A tryptophan on a helix of the target, a DUF6968 domain-containing protein from Nocardia, marks a site where hydrophobic side chains lie beside an acidic loop. An 80-residue minibinder meets this site with its second and third helices.

Target sequence: MAGWNQLFIAQRELRRGPGSPILVSIGLPYKVDSSTWRAPVRIEGIQDDDPFDEAASGSDSVEALINSLKLIAAVTDSWNVDNSITWNDKTDLGFSPS

Starting binder: SEETRRVRAEAIRVLERVLRIIRELNIAEGVEAAIIRYARKVIARAERGEVSIRVVRFALQLLRGVLRKVERRSRARRAA

Folding the sequences together gives this model.
């Protein structure tokens, strides 16, 4: 049983064909200073065992979470040039309002 | 190998040039800023030989996505 140094509060599995899954994780927002919060984002499975691992910023924890979803959308859109990435067999990955 | 190092060094130089272009656009958006922070970390790791050329190219692809979004926003603002 492995211990984790960072807590993920939400996770979504994406697919690119029959291969290994792409794992998208959002971490617990944390305060950086009096006006800035960050929500960590990790995206694994897109490249060589070297995940995308950065945090989106916001003026409060809610804005940081909203921006984390936007960050995820931006990163996955960059990789999804041919619409080959799916969520539950859908090409709409569910990170954009509509 | 020396060829691998040269190819990686050239990819790093391209990535640095794109980052300079993005900085000149004065981007303050938290989402784009996160991608920029990631790309800077990739450069530092690549200079230490800690990541492959594929990781450097991934960062570049993300920054190109940032540029496309920024260009669309600029056109929308001018049209408004």

That tryptophan is the target's W79, and the loop includes D48 and D50. All structures and outcomes here are computed predictions, untested by experiment. Each variant mutates the binder and is compared with the current lead, the best design so far. Mutations carry forward only where stated.

## Positions 51 and 62

What do V51→K, in a loop, and L62→Q, in helix 3, do together?

Prediction: The variant comes out far behind. V51 only grazes the target's D50, while L62 rests against its F52 and V75. Putting a polar group on that hydrophobic patch may be costly, but the variant cannot be placed reliably on the target, and neither mutation is tested alone.

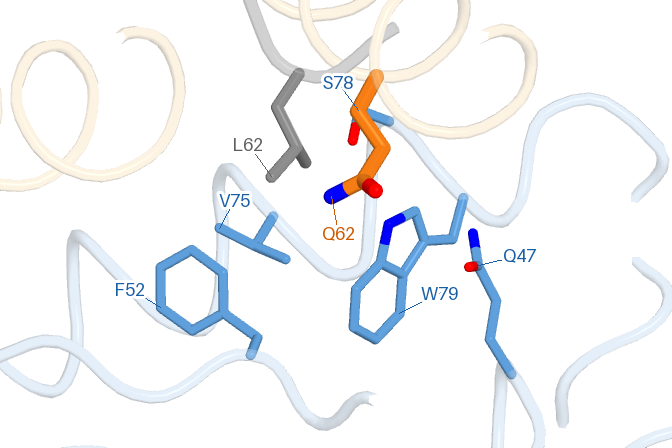
L62→Q, with the old side chain gray, the new one orange, and target residues including F52 and V75 blue. In every panel, a dashed line is a polar contact in that particular model; the text follows the consensus of the predictions, so the two can differ.

## Isoleucine at 62

What about L62→I?

Prediction: It comes out about level. Isoleucine keeps the target's V75 and trades F52 for S78, which binder Q61 now also touches. A hydrophobic side chain of the same size appears acceptable.

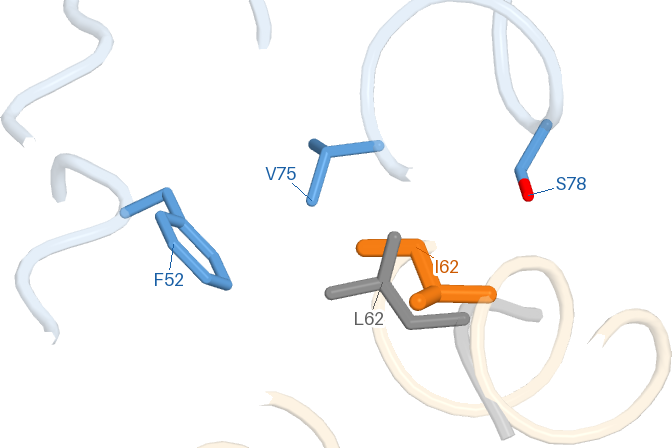
L62→I beside target F52, V75 and S78.

## Tyrosine at 54

How does R54→Y, in helix 3, fare?

Prediction: Little change is expected. A salt bridge to the target's D48 gives way to a backbone hydrogen bond with its Q47, perhaps an even exchange.

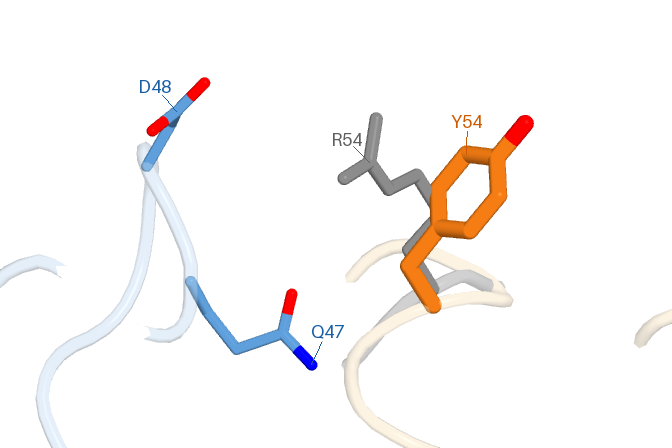
R54→Y with target Q47 and D48.

## Glutamines at 34 and 58

What follows from A34→Q in helix 2 with F58→Q in helix 3?

Prediction: The pair roughly ties the current lead. Position 34 stays against the target's L71. Q58 keeps target Q47 and W79, swaps V75 for I46 and adds hydrogen bonds to W79, suggesting that the aromatic ring is dispensable.

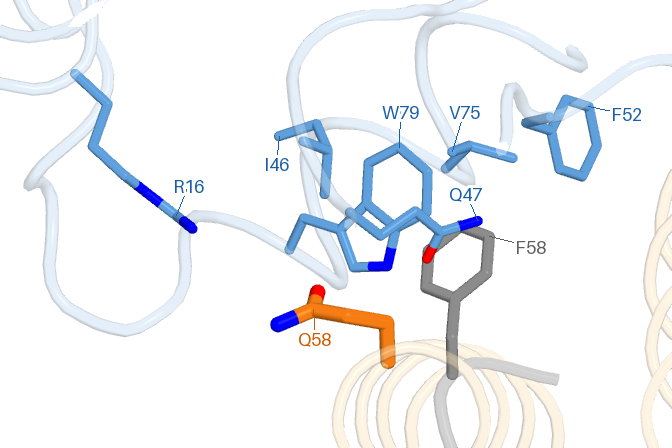
F58→Q among target I46, Q47, V75 and W79.

## Lysine at 45

Does R45→K, in helix 2, matter?

Prediction: The designs are comparable by the score. Either positive side chain forms a salt bridge with the target's D50.

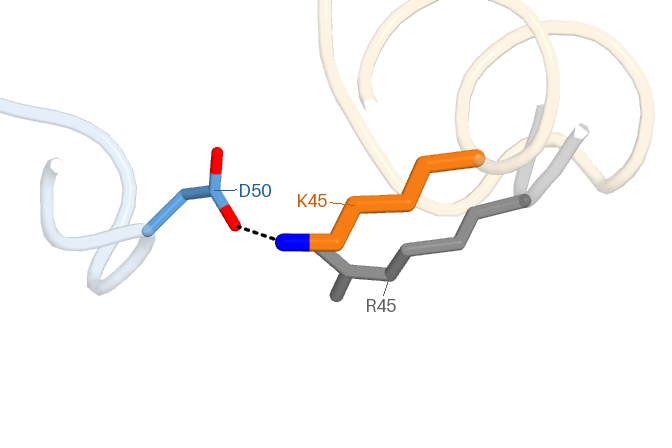
R45→K beside target D50.

## Lysine at 58

What does F58→K do?

Prediction: It is expected to help, and K58 joins the current lead. Lysine gives up the target's V75 but still lies against Q47 and W79, adding a backbone hydrogen bond to W79. Binder Q61 and L62 also settle against W79, so fuller engagement of the tryptophan may explain the gain.

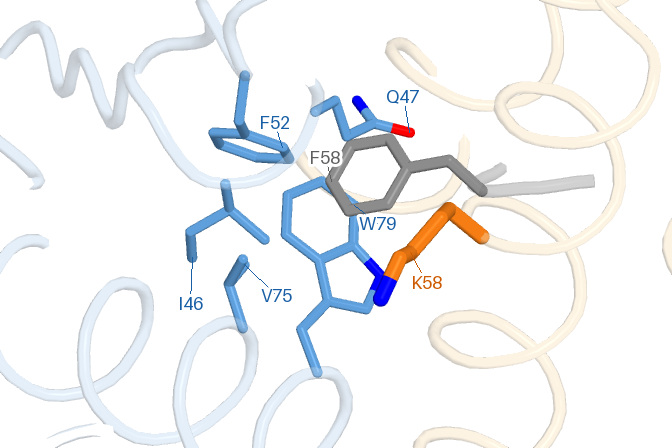
F58→K with target Q47, V75 and W79.

## Positions 55 and 61

How do V55→T and Q61→R, both in helix 3, compare?

Prediction: Together they finish about even with the current lead. T55 exchanges contact with the target's D50 for a hydrogen bond to D49, while R61 leaves target W79 for S78 and V81.

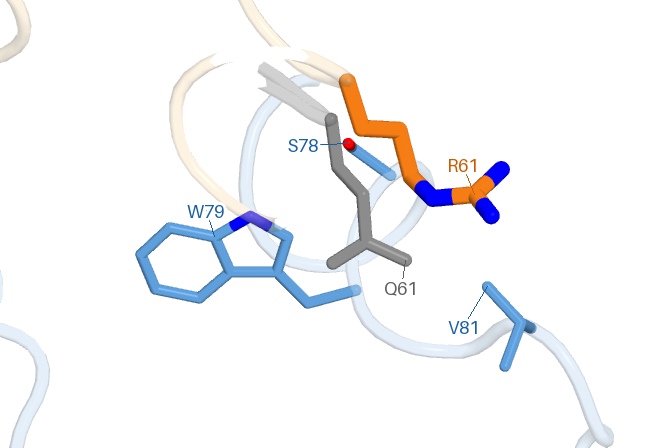
Q61→R near target S78, W79 and V81.

## Arginine at 16

What comes of the charge reversal E16→R in helix 1?

Prediction: It is expected to make little difference. Neither side chain has a lasting contact with the target.

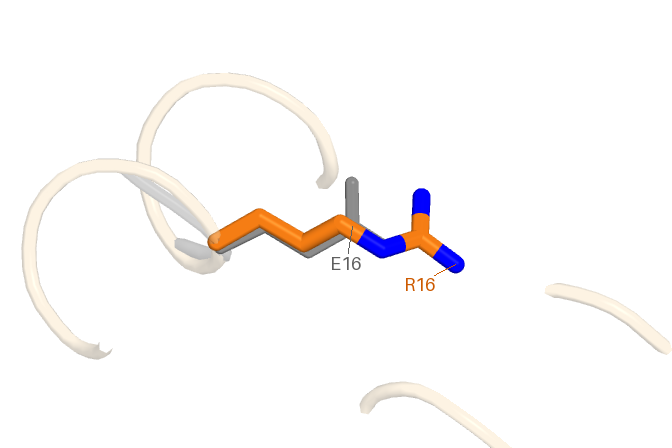
E16→R, with no target residue close enough to draw.

## Asparagine at 54

And R54→N?

Prediction: The ranking hardly moves. Asparagine loses the salt bridge to the target's D48 and only brushes Q47. As with tyrosine here, the bridge seems optional.

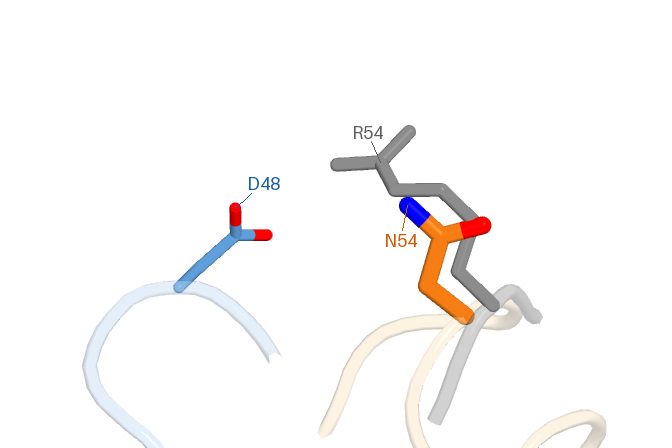
R54→N beside target D48.

## Alanine at 31

What is the effect of V31→A in helix 2?

Prediction: It comes out roughly level. The smaller side chain loses the target's N67 but retains K70 and L71, which apparently suffices.

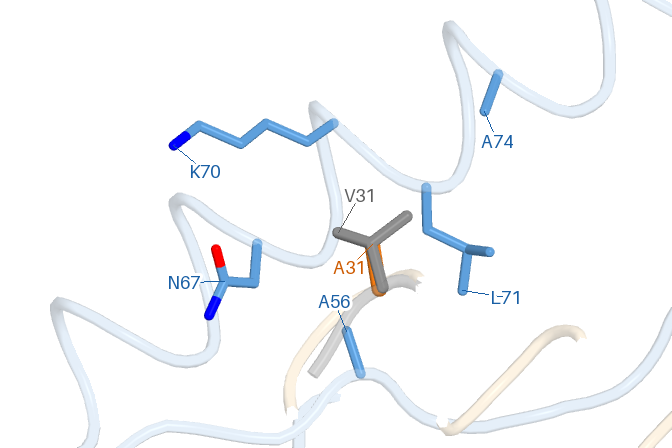
V31→A with target N67, K70 and L71.

## Positions 62 and 65

What happens when helix 3 takes both L62→F and G65→S?

Prediction: The pair is predicted to destabilize the complex greatly. F62 keeps the target's V75 but exchanges F52 and W79 for A74 and S78, and binder Q61 also loses W79. Position 65 just skims target S78 either way. The ring may fit poorly in leucine's place, though serine could share the blame.

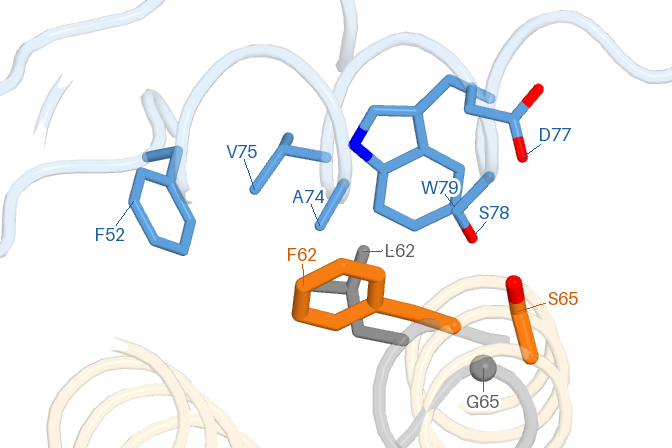
L62→F and G65→S among target F52, A74, V75, S78 and W79.

## Positions 45 and 62

What if L62→F comes with R45→Q?

Prediction: This variant is far inferior by the score. No dependable bound arrangement emerges, so its contacts are unknown. Glutamine removes the charge that pairs with the target's D50. F62, shared with the previous variant, is also suspect, but the two effects cannot be separated.

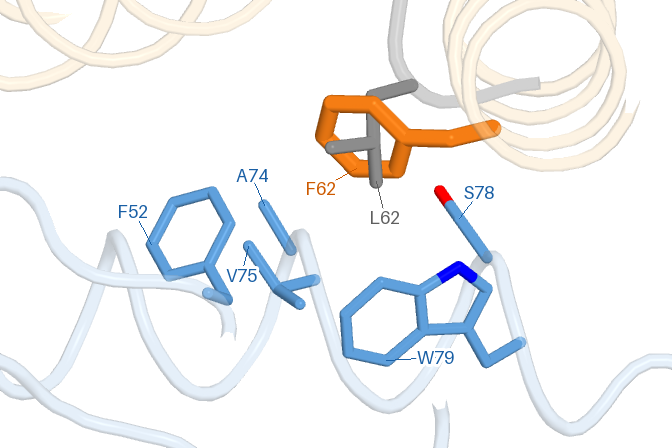
L62→F with target F52, V75 and W79.

## Lysine at 68

Does R68→K, in helix 3, change anything?

Prediction: It is essentially neutral. The charge is conserved, and neither residue steadily engages the target.

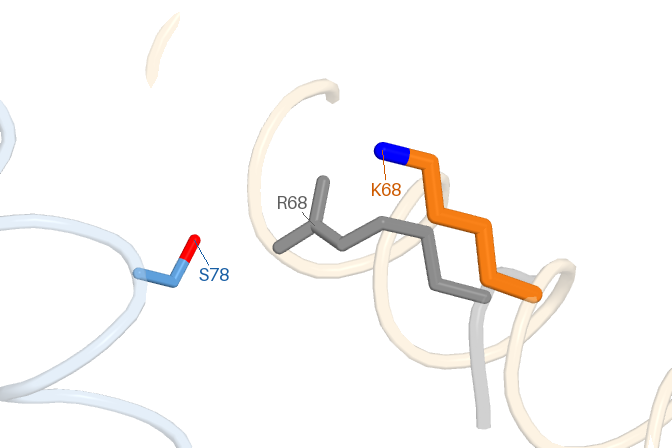
R68→K with target S78.

## Glutamate at 55

How does V55→E fare?

Prediction: It is expected to hurt. Where valine rests on the target's D50, glutamate brings a second negative charge close, probably causing repulsion that uncharged threonine avoids. Binder Q61 also loses target W79, and binder L62 loses target F52.

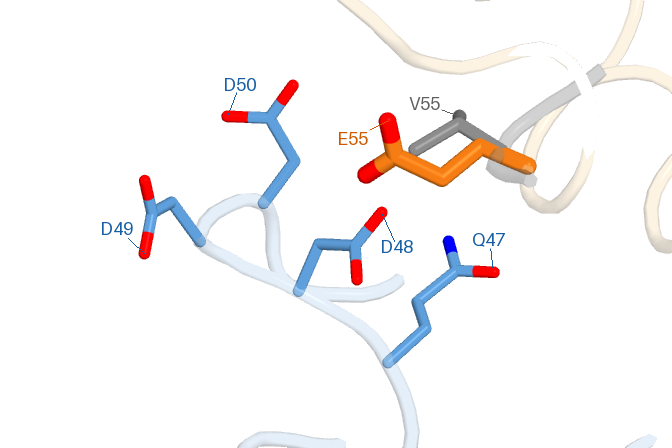
V55→E beside target Q47, D48, D49 and D50.

## Methionine at 62

Where does L62→M rank?

Prediction: It falls behind the current lead. Methionine touches the same target residues, F52, V75 and W79, but W79 loses its backbone hydrogen bond with binder K58 and its contact with binder Q61. The cost may therefore be indirect.

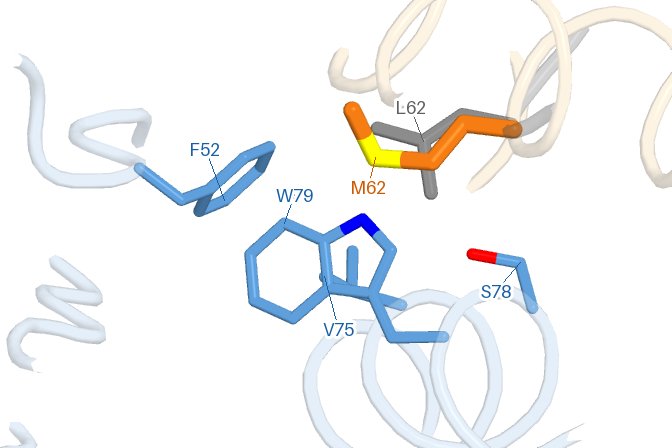
L62→M among target F52, V75 and W79.

## Tyrosine at 31

What does V31→Y bring?

Prediction: It is predicted to stabilize the complex, and Y31 is kept alongside K58. Tyrosine holds the target's K70 and L71 and reaches A74 in place of N67. Its broad ring plausibly covers this helix better than valine or alanine does, although binder K41 loses its hydrogen bond to target D53 and its packing against E54.

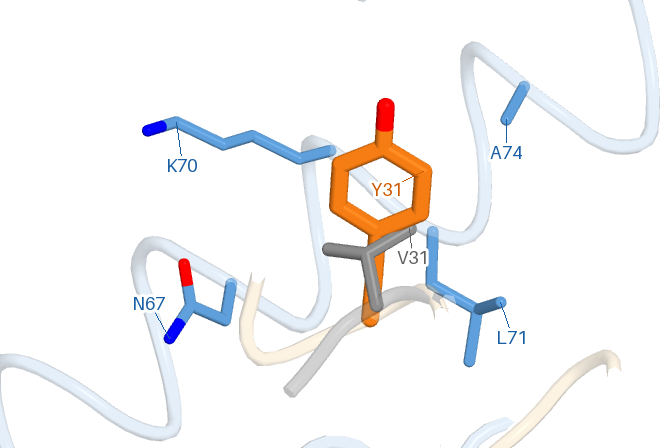
V31→Y with target N67, K70, L71 and A74.

## Positions 27 and 30

What about I27→G in a loop together with G30→P in helix 2?

Prediction: The pair comes out ahead, and both mutations enter the current lead. Position 27 has no persistent target contact either way, while P30 sits against the target's N67, which glycine only grazes. Binder K41 regains its lost contacts, and binder R54 pairs with target D48. Proline may steady the start of the helix while glycine eases the loop, but neither can be credited alone.

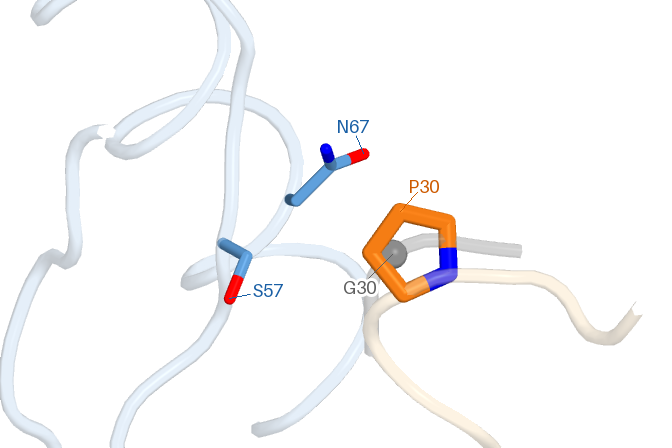
G30→P beside target S57 and N67.

## Methionine at 62 in a new setting

How does L62→M fare with G27, P30 and Y31 in place?

Prediction: This time it comes out about level, and leucine stays. Methionine again meets the target's F52, V75 and W79, but binder K58 and Q61 now keep their contacts with W79, which may explain the different outcome.

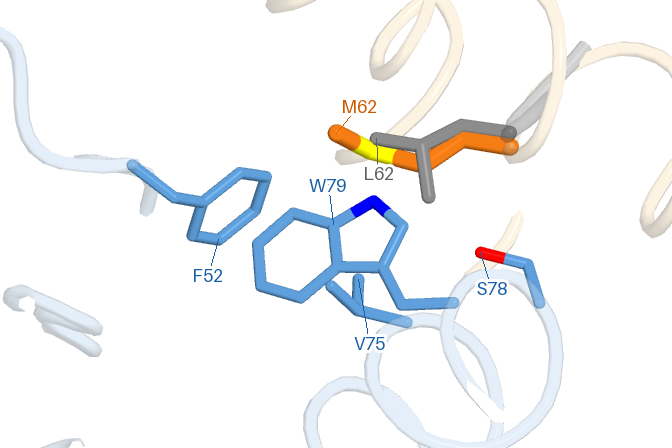
L62→M with target F52, V75, S78 and W79.

## What does this target want from a binder?

The best design overall carries I27→G, G30→P, V31→Y and F58→K. It comes out far ahead of the start in the prediction, with a confidently modelled interface.

Final binder: SEETRRVRAEAIRVLERVLRIIRELNGAEPYEAAIIRYARKVIARAERGEVSIRVVRKALQLLRGVLRKVERRSRARRAA

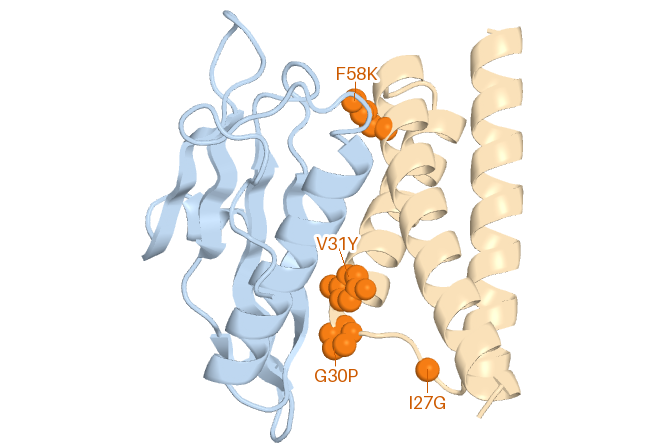
The whole final complex, with the target pale blue, the binder pale orange and the side chains that differ from the start as orange spheres.

On binder helix 3, the predictions favor a leucine-sized hydrophobic residue at 62 against the target's F52, V75 and W79, with lysine at 58 and glutamine at 61 also engaging W79. On helix 2, they favor tyrosine at 31 over target K70, L71 and A74, and proline at 30 together with loop glycine 27.

Binder A34, I35 and Y38 extend the hydrophobic contact, while R37 and K41 pair with target E54, though none of these is varied alone. Facing the acidic loop, arginine or lysine suits 45, an uncharged residue suits 55, and 54 is tolerant.

The predictions argue against a negative charge at 55. At 62, methionine is neutral at best, and glutamine and phenylalanine call for caution: although never tried alone, they appear only in variants that fall far behind.